Mutating a minibinder against a Mimiviridae NadR/Ttd14 protein

The target was the NadR/Ttd14 AAA domain-containing protein from Mimiviridae.

Target sequence: MKTYVINIIGQPGSGKTCLAALLFAHLKMKGYVVEYASEYAKTLIWQEKFDELNNQYHVTNSQYKLFKSMIGKVEFIITDGPVIHGLYYNRYNRDNVSDIFKTNEFILQCFSEFNNINIFLERGDFKYEQAGRQQTESEANLVGIILKKLLNDYGIDYKIFKLDGTDTSAVVEYIESIKNAN

Starting binder sequence: SIPKILDEIEIEILLQGIKVMDESDPELGAEMIKIALEDIGIANSDFRKVAAKSSPELSEAIEARDYIKELFQ

Modelled complex:
């Protein structure tokens, strides 16, 4: 069974987890064999394991192993924790202790092992919710722009979407177009 | 030969970095700009010159703020 990793890429507060949940439900209802892979870094934050969080090599390796455990067993892995987000955190997390160059190469190597479908989720026309977030809206927007530059610099293709309520039909059509062409 | 000209995304990153300095956290915004410049391949001391050649908007934003001119002299 050929497995695609659906990477939901975007700034904090763009709605990545919401899109992941909606896609999981909608693809499953269409009869696809799908699984959701949660963002490992978020688990570390809730567990207050900041020493582990601040080792981007470790974070990437853990996320990679989760995806690898599902390859060949499902048609789609849906994630709001794509390994490619590590390109940003490896460089821009001031507390990161991993070797920047070695970890960057490791992130790219892990990413290249999968059949990736890359969705860049831009924040829609809703107001930024500050509650429960460390970052301001301007900080989150800067993250989003830097993510696009990093993807472009490494020649990683992606398609831009915005959430508009619960309608995932455009995203599902894009996913299906890639699966059917391959 | 011809000095580096910033592309649209590079200009947007640097403008948004200045916005972070103004609206959120001056130290964080400055650090993110310095990292972005390094990744682009521009020395901190060249920031103002490259901005002036690349974007009137970016150059104007930098030159209006003495603290930025000091940080990137």
């Amino acid at each position: 069974m050929k497995t695609y990793v659906i990477n939901i890429i975007g700034q904090p507060g763009s709605g990545k987890t919401c899109l992941a949940a909606l896609l999981f439900a909608h693809l499953k209802m269409k009869g696809y064999v799908v699984e959701y892979a949660s963002e490992y870094a978020k688990t570390l934050i809730w567990q207050e394991k900041f020493d582990e969080l601040n080792n981007q090599y470790h974070v990437t390796n853990s996320q990679y192993k989760l995806f690898k455990s599902m390859i060949g067993k499902v048609e789609f892995i849906i994630t709001d924790g794509p390994v490619i987000h590590g390109l940003y955190y490896n460089r821009y997390n001031r507390d990161n202790v991993s070797d920047i160059f070695k970890t960057n190469e490791f992130i790219l190597q892990c990413f290249s092992e999968f059949n990736n479908i890359n969705i860049f989720l831009e924040r829609g026309d809703f107001k930024y919710e500050q509650a429960g977030r460390q970052q301001t809206e301007s900080e989150a927007n800067l993250v989003g722009i830097i993510l696009k530059k990093l993807l472009n610099d490494y020649g990683i293709d992606y398609k831009i979407f915005k959430l508009d309520g619960t309608d995932t039909s455009a995203v599902v059509e894009y996913i299906e177009s890639i699966k059917n062409a391959n | 030969s011809i000095p580096k000209i910033l592309d649209e995304i590079e200009i947007e990153i640097l403008l948004q970095g200045i916005k972070v300095m103004d609206e959120s956290d001056p130290e964080l915004g400055a650090e993110m700009i310095k990292i972005a410049l390094e990744d682009i391949g521009i020395a901190n001391s060249d920031f103002r010159k490259v901005a002036a050649k690349s974007s009137p908007e970016l150059s104007e934003a930098i030159e209006a703020r003495d603290y930025i001119k000091e940080l990137f002299q």

All structures and outcomes here came from computer prediction, and none was measured in an experiment.

Round 1 tried D25→G in the loop after the binder's first helix, and according to the structural model it increased binding. The aspartate had only grazed target E139, and glycine made no lasting contact. Elsewhere, binder A36 gained a backbone hydrogen bond to target Y92, while binder S24 lost its hydrogen bond to E139 and binder M32 came away from target Y88 and Y92. Removing a negative charge near a glutamate, or loosening the loop, may have helped. This design became the incumbent.

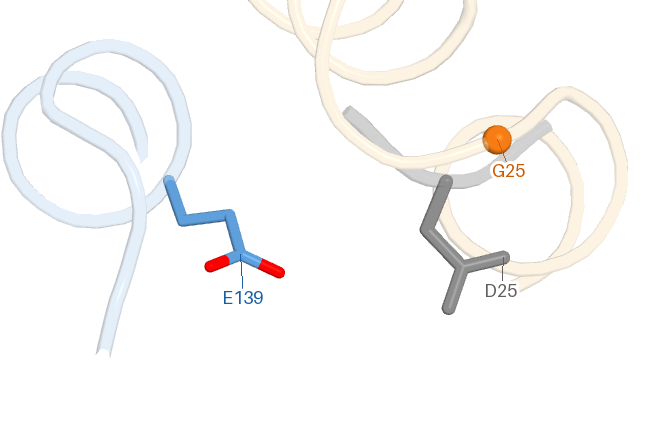
Binder D25→G near target E139, with the old side chain in gray, the new residue in orange and target residues in blue. Here and below, any dashes link polar atoms that lie close in one sampled model; only those that persist from model to model count as bonds in the text.

When round 2 introduced S24→W into the incumbent's first helix, predicted binding declined sharply. The serine had hydrogen-bonded to target T136 and rested against target E139. With tryptophan, the model could not place the binder reliably, so crowding at this polar spot is only a guess. S24 stayed.

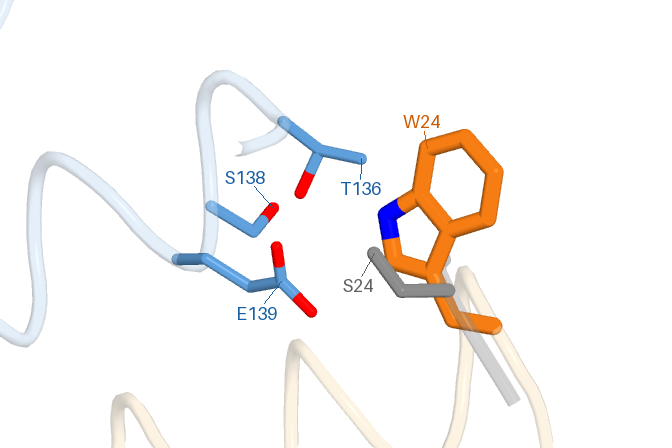
Binder S24→W with target T136, S138 and E139.

In round 3, the calculations indicated that I35→W, in the binder's second helix, strongly disfavored complex formation. Isoleucine had lain against target Y92, and the variant gave no trustworthy binding arrangement. The indole ring was perhaps too large to sit beside that tyrosine, and the mutation was dropped.

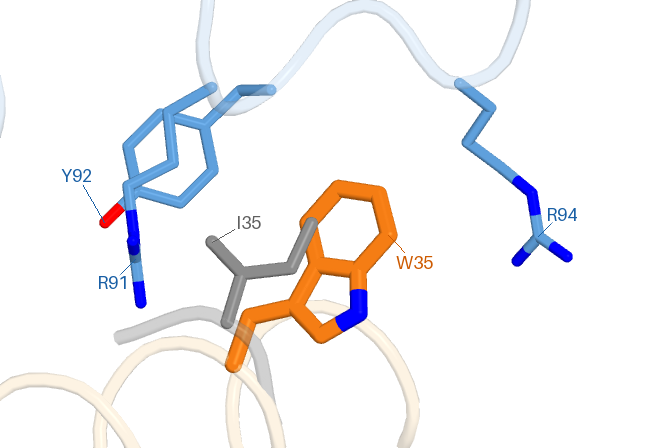
Binder I35→W with target R91, Y92 and R94.

Round 4 combined Q16→M and S24→R in the first helix with M32→Q in the second, and the takeaway was that predicted binding deteriorated badly. Binder Q16 had hydrogen-bonded to the backbone of target S138. Methionine kept the packing against target N141, L142 and I145 but could not supply that bond. Binder R24 traded the serine's hydrogen bond to target T136 for a salt bridge with E139, and binder Q32 still touched target L142. The binder also shifted, separating its V20 from target L142, its L28 from E139 and its A36 backbone from Y92. No single mutation could be blamed, and none was kept.

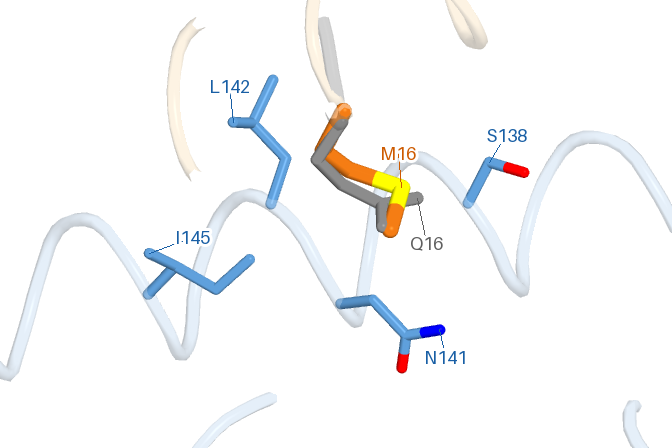
Binder Q16→M with target S138, N141, L142 and I145.

Carrying M32→P in round 5, the binder improved on the incumbent in predicted binding. Methionine had reached only target L142, whereas proline nestled against both Y92 and L142. Binder I35 also picked up target R91, although binder S24 and L28 stopped packing against target E139 and the binder's A36 hydrogen bond disappeared. Proline usually strains a helix, but here its compact ring, or its effect on the backbone, may have seated the second helix better. It was carried forward.

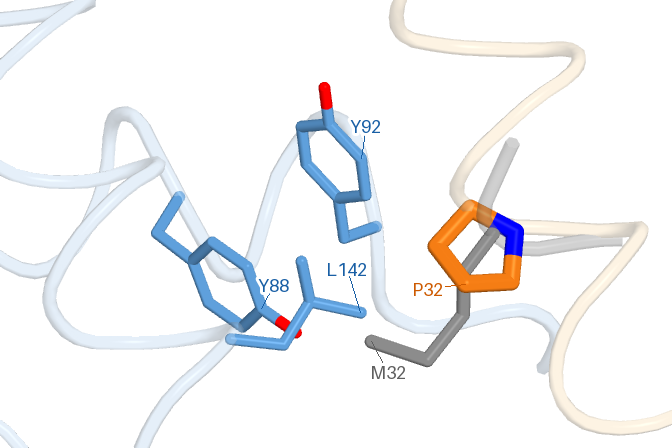
Binder M32→P with target Y88, Y92 and L142.

Round 6 made P32→V at the same position, which the model said greatly decreased binding. Valine touched target Y92 and L142 just as proline had, while binder V20 lost its contact with L142. That hardly explains so large a drop, which hints that proline's shape or rigidity mattered beyond simple hydrophobicity. P32 remained.

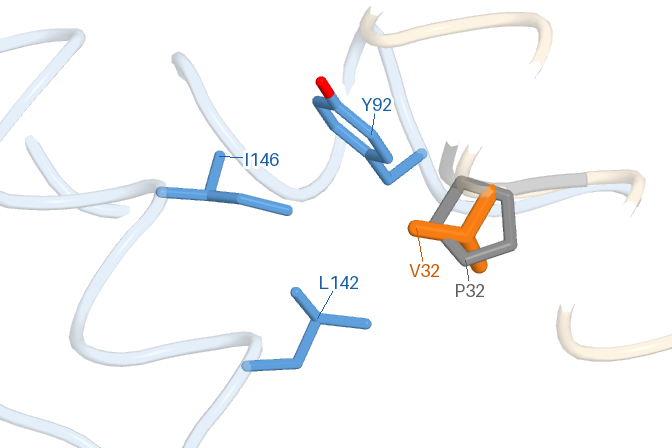
Binder P32→V with target Y92, L142 and I146.

When A36→V went into the incumbent's second helix in round 7, predicted binding improved. Alanine had scarcely reached target Y92, but valine pressed against both Y92 and target K149. The extra methyl groups probably filled spare room, since a tyrosine ring and the hydrocarbon stem of a lysine both offer nonpolar surface. V36 joined the incumbent.

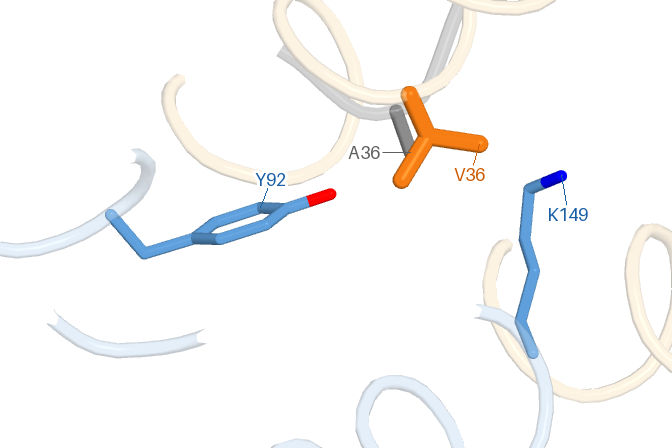
Binder A36→V with target Y92 and K149.

For round 8, the calculations indicated that I42→V, in a binder loop, was roughly neutral toward complex formation. Neither side chain held a contact with the target, so a small trim presumably had little to act on. The incumbent kept I42.

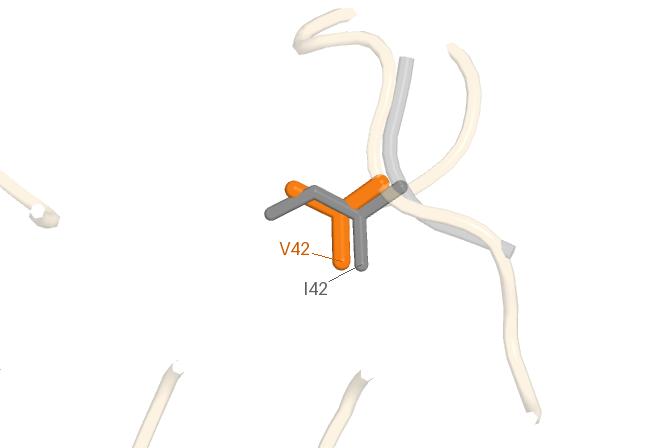
Binder I42→V, with no target residue close enough to draw.

The takeaway for round 9, I13→Y in the first helix, was that modelled binding deteriorated severely. Isoleucine had fitted against target I145, I146 and K149. Tyrosine kept I145 and I146 but exchanged K149 for target L142. A long aromatic side chain with a polar tip probably matched this hydrophobic patch less well than a branched aliphatic one, and it was rejected.

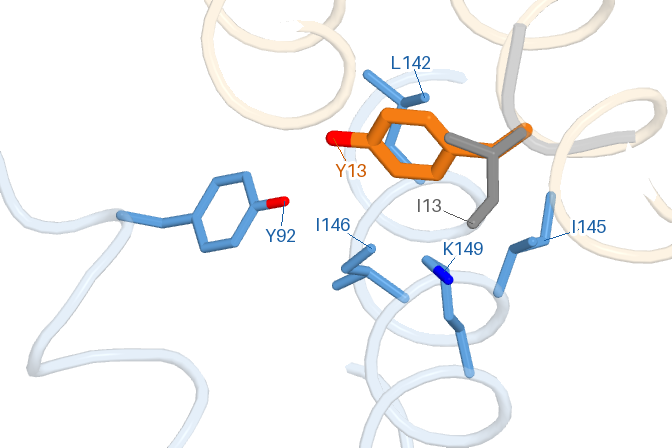
Binder I13→Y with target Y92, L142, I145, I146 and K149.

Carrying K4→Y near its N-terminus, L14→F in its first helix and L28→K in its second, the round 10 binder was predicted to bind better than the incumbent. Binder positions 4 and 14 had no stable contact with the target before or after. L28 had merely brushed target E139, whereas lysine lay along it and formed a salt bridge. Meanwhile binder V36 lost touch with target Y92. The new charge pair is the most visible explanation, but it was never tested alone. All three mutations were kept.

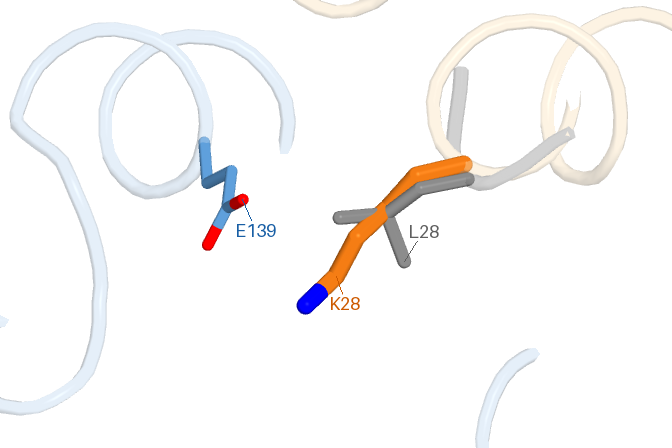
Binder L28→K with target E139.

Round 11 tried I35→W on this newer incumbent, and according to the model it decreased binding steeply. Isoleucine had spanned target R91 and Y92, but tryptophan held only Y92. Binder P32 also lost Y92, and binder V20 lost target L142, suggesting that the large ring disturbed packing beyond its own position. It was discarded again.

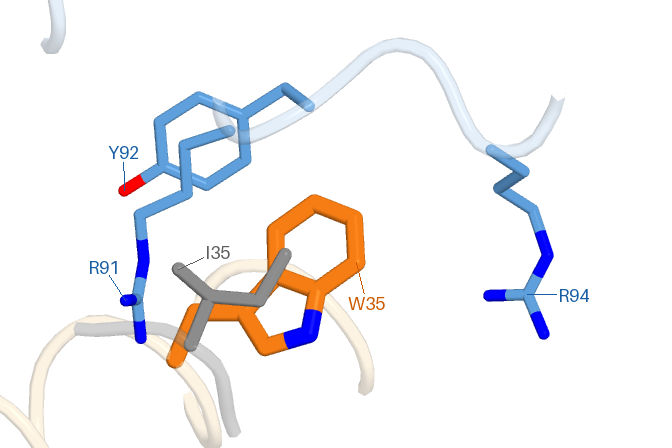
Binder I35→W with target R91, Y92 and R94.

When round 12 introduced I35→E, predicted binding declined heavily. Glutamate still touched target Y92 and replaced the packing against target R91 with a salt bridge, but binder E38 lost its own bridge to R91. With binder E38 and D39 already serving that arginine, another acid probably just competed while giving up hydrophobic surface. I35 stayed.

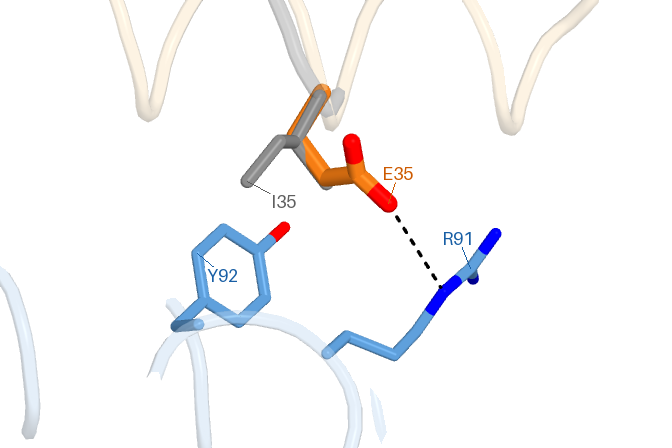
Binder I35→E with target R91 and Y92.

In round 13, the calculations indicated that E38→Y, in the second helix, disfavored complex formation. The glutamate's salt bridge with target R91 gave way to a glancing contact, and binder V20 came off target L142. A neutral ring apparently could not stand in for the charge pair, so E38 was retained.

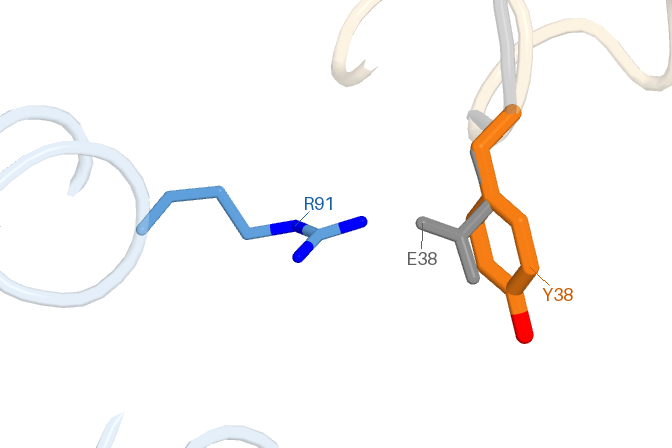
Binder E38→Y with target R91.

Round 14 tested E12→Y in the first helix, and the takeaway was a large loss of predicted binding. Glutamate had leaned on target I145, but the variant could not be positioned with any confidence. The original contact alone does not explain why tyrosine fared so poorly. The incumbent stood.

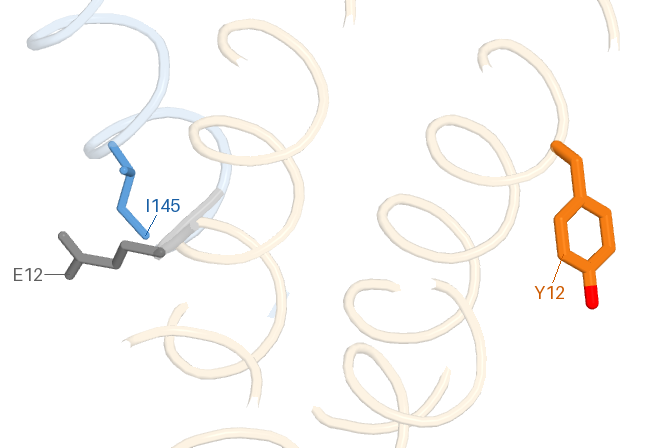
Binder E12→Y, overlaid on the earlier design's pose, with target I145.

Carrying the reversions F14→L and P32→M plus K53→E in its third helix, the round 15 binder was impaired in predicted binding relative to the incumbent. Binder positions 14 and 53 had no persistent target contact in either form. Methionine kept target L142 but gave up Y92, while binder V36 switched from target K149 to Y92. This agreed with the earlier preference for proline, though the other mutations may have contributed. None was adopted.

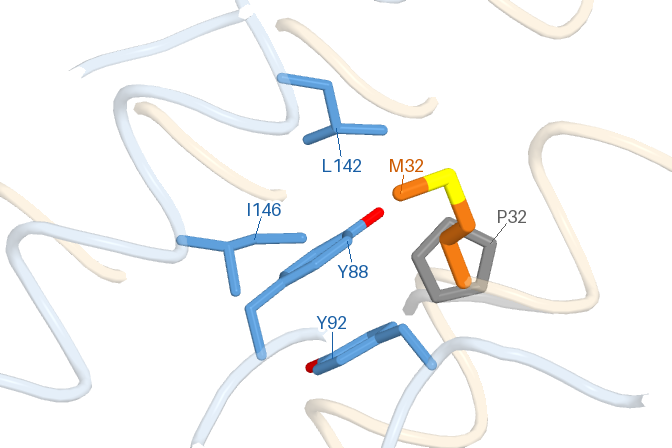
Binder P32→M with target Y88, Y92, L142 and I146.

Round 16 put G17→R, K19→F and E23→Y into the first helix, and according to the model they greatly decreased binding. Binder G17 had sat just within reach of target L142, binder K19 had skimmed target S138, and binder E23 had hydrogen-bonded to S138. No dependable complex emerged for the variant. Crowding at position 17 and loss of the hydrogen bond are both plausible, but they could not be separated, and the set was rejected.

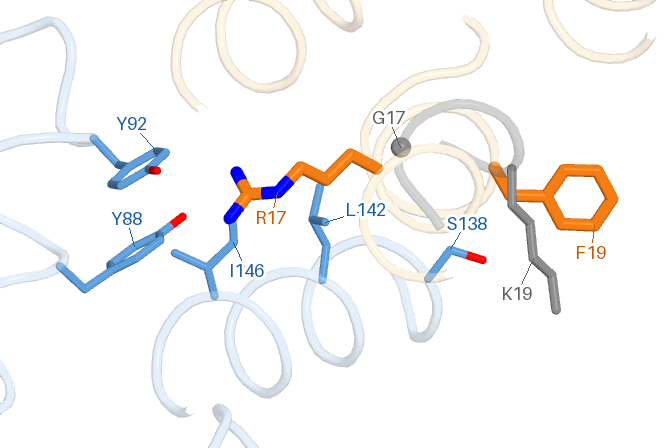
Binder G17→R and K19→F, overlaid on the earlier design's pose, with target Y88, Y92, S138, L142 and I146.

The best design overall was the round 10 incumbent, carrying K4→Y, L14→F, D25→G, L28→K, M32→P and A36→V. Its predicted binding was far better than that of the starting binder, and its interface was modelled with confidence.

Final binder sequence: SIPYILDEIEIEIFLQGIKVMDESGPEKGAEPIKIVLEDIGIANSDFRKVAAKSSPELSEAIEARDYIKELFQ

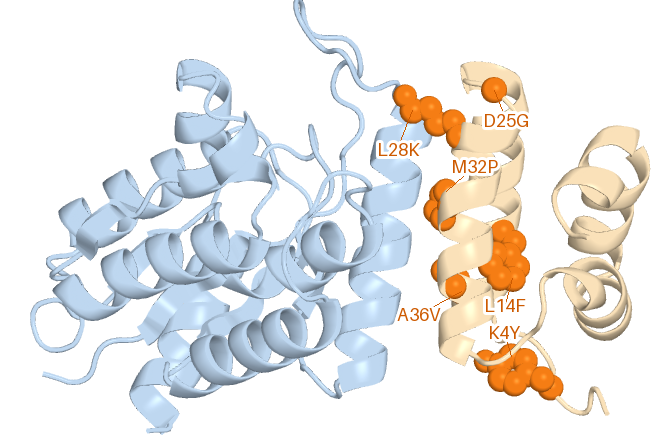
The final complex, with the target in pale blue, the binder in pale orange and side chains that differ from the start as orange spheres.

Overall, the predictions favored a binder that covered target Y92, L142, I145, I146 and K149 with modestly sized nonpolar side chains: I13 and V20 on the first helix, and P32, I35 and V36 on the second. Binder Q16 added packing and a hydrogen bond to the target backbone. Around that core, the favored design matched charges, with binder K28 facing target E139, E31 facing target R94, E38 and D39 facing target R91, and E10 facing target K149. Binder E23 and S24 supplied hydrogen bonds, and glycine was preferred to aspartate at position 25.

The predictions argued against large aromatics at binder positions 12, 13, 24, 35 and 38, against methionine or valine in place of P32, and against trading I35 for a salt bridge to an arginine that already had partners.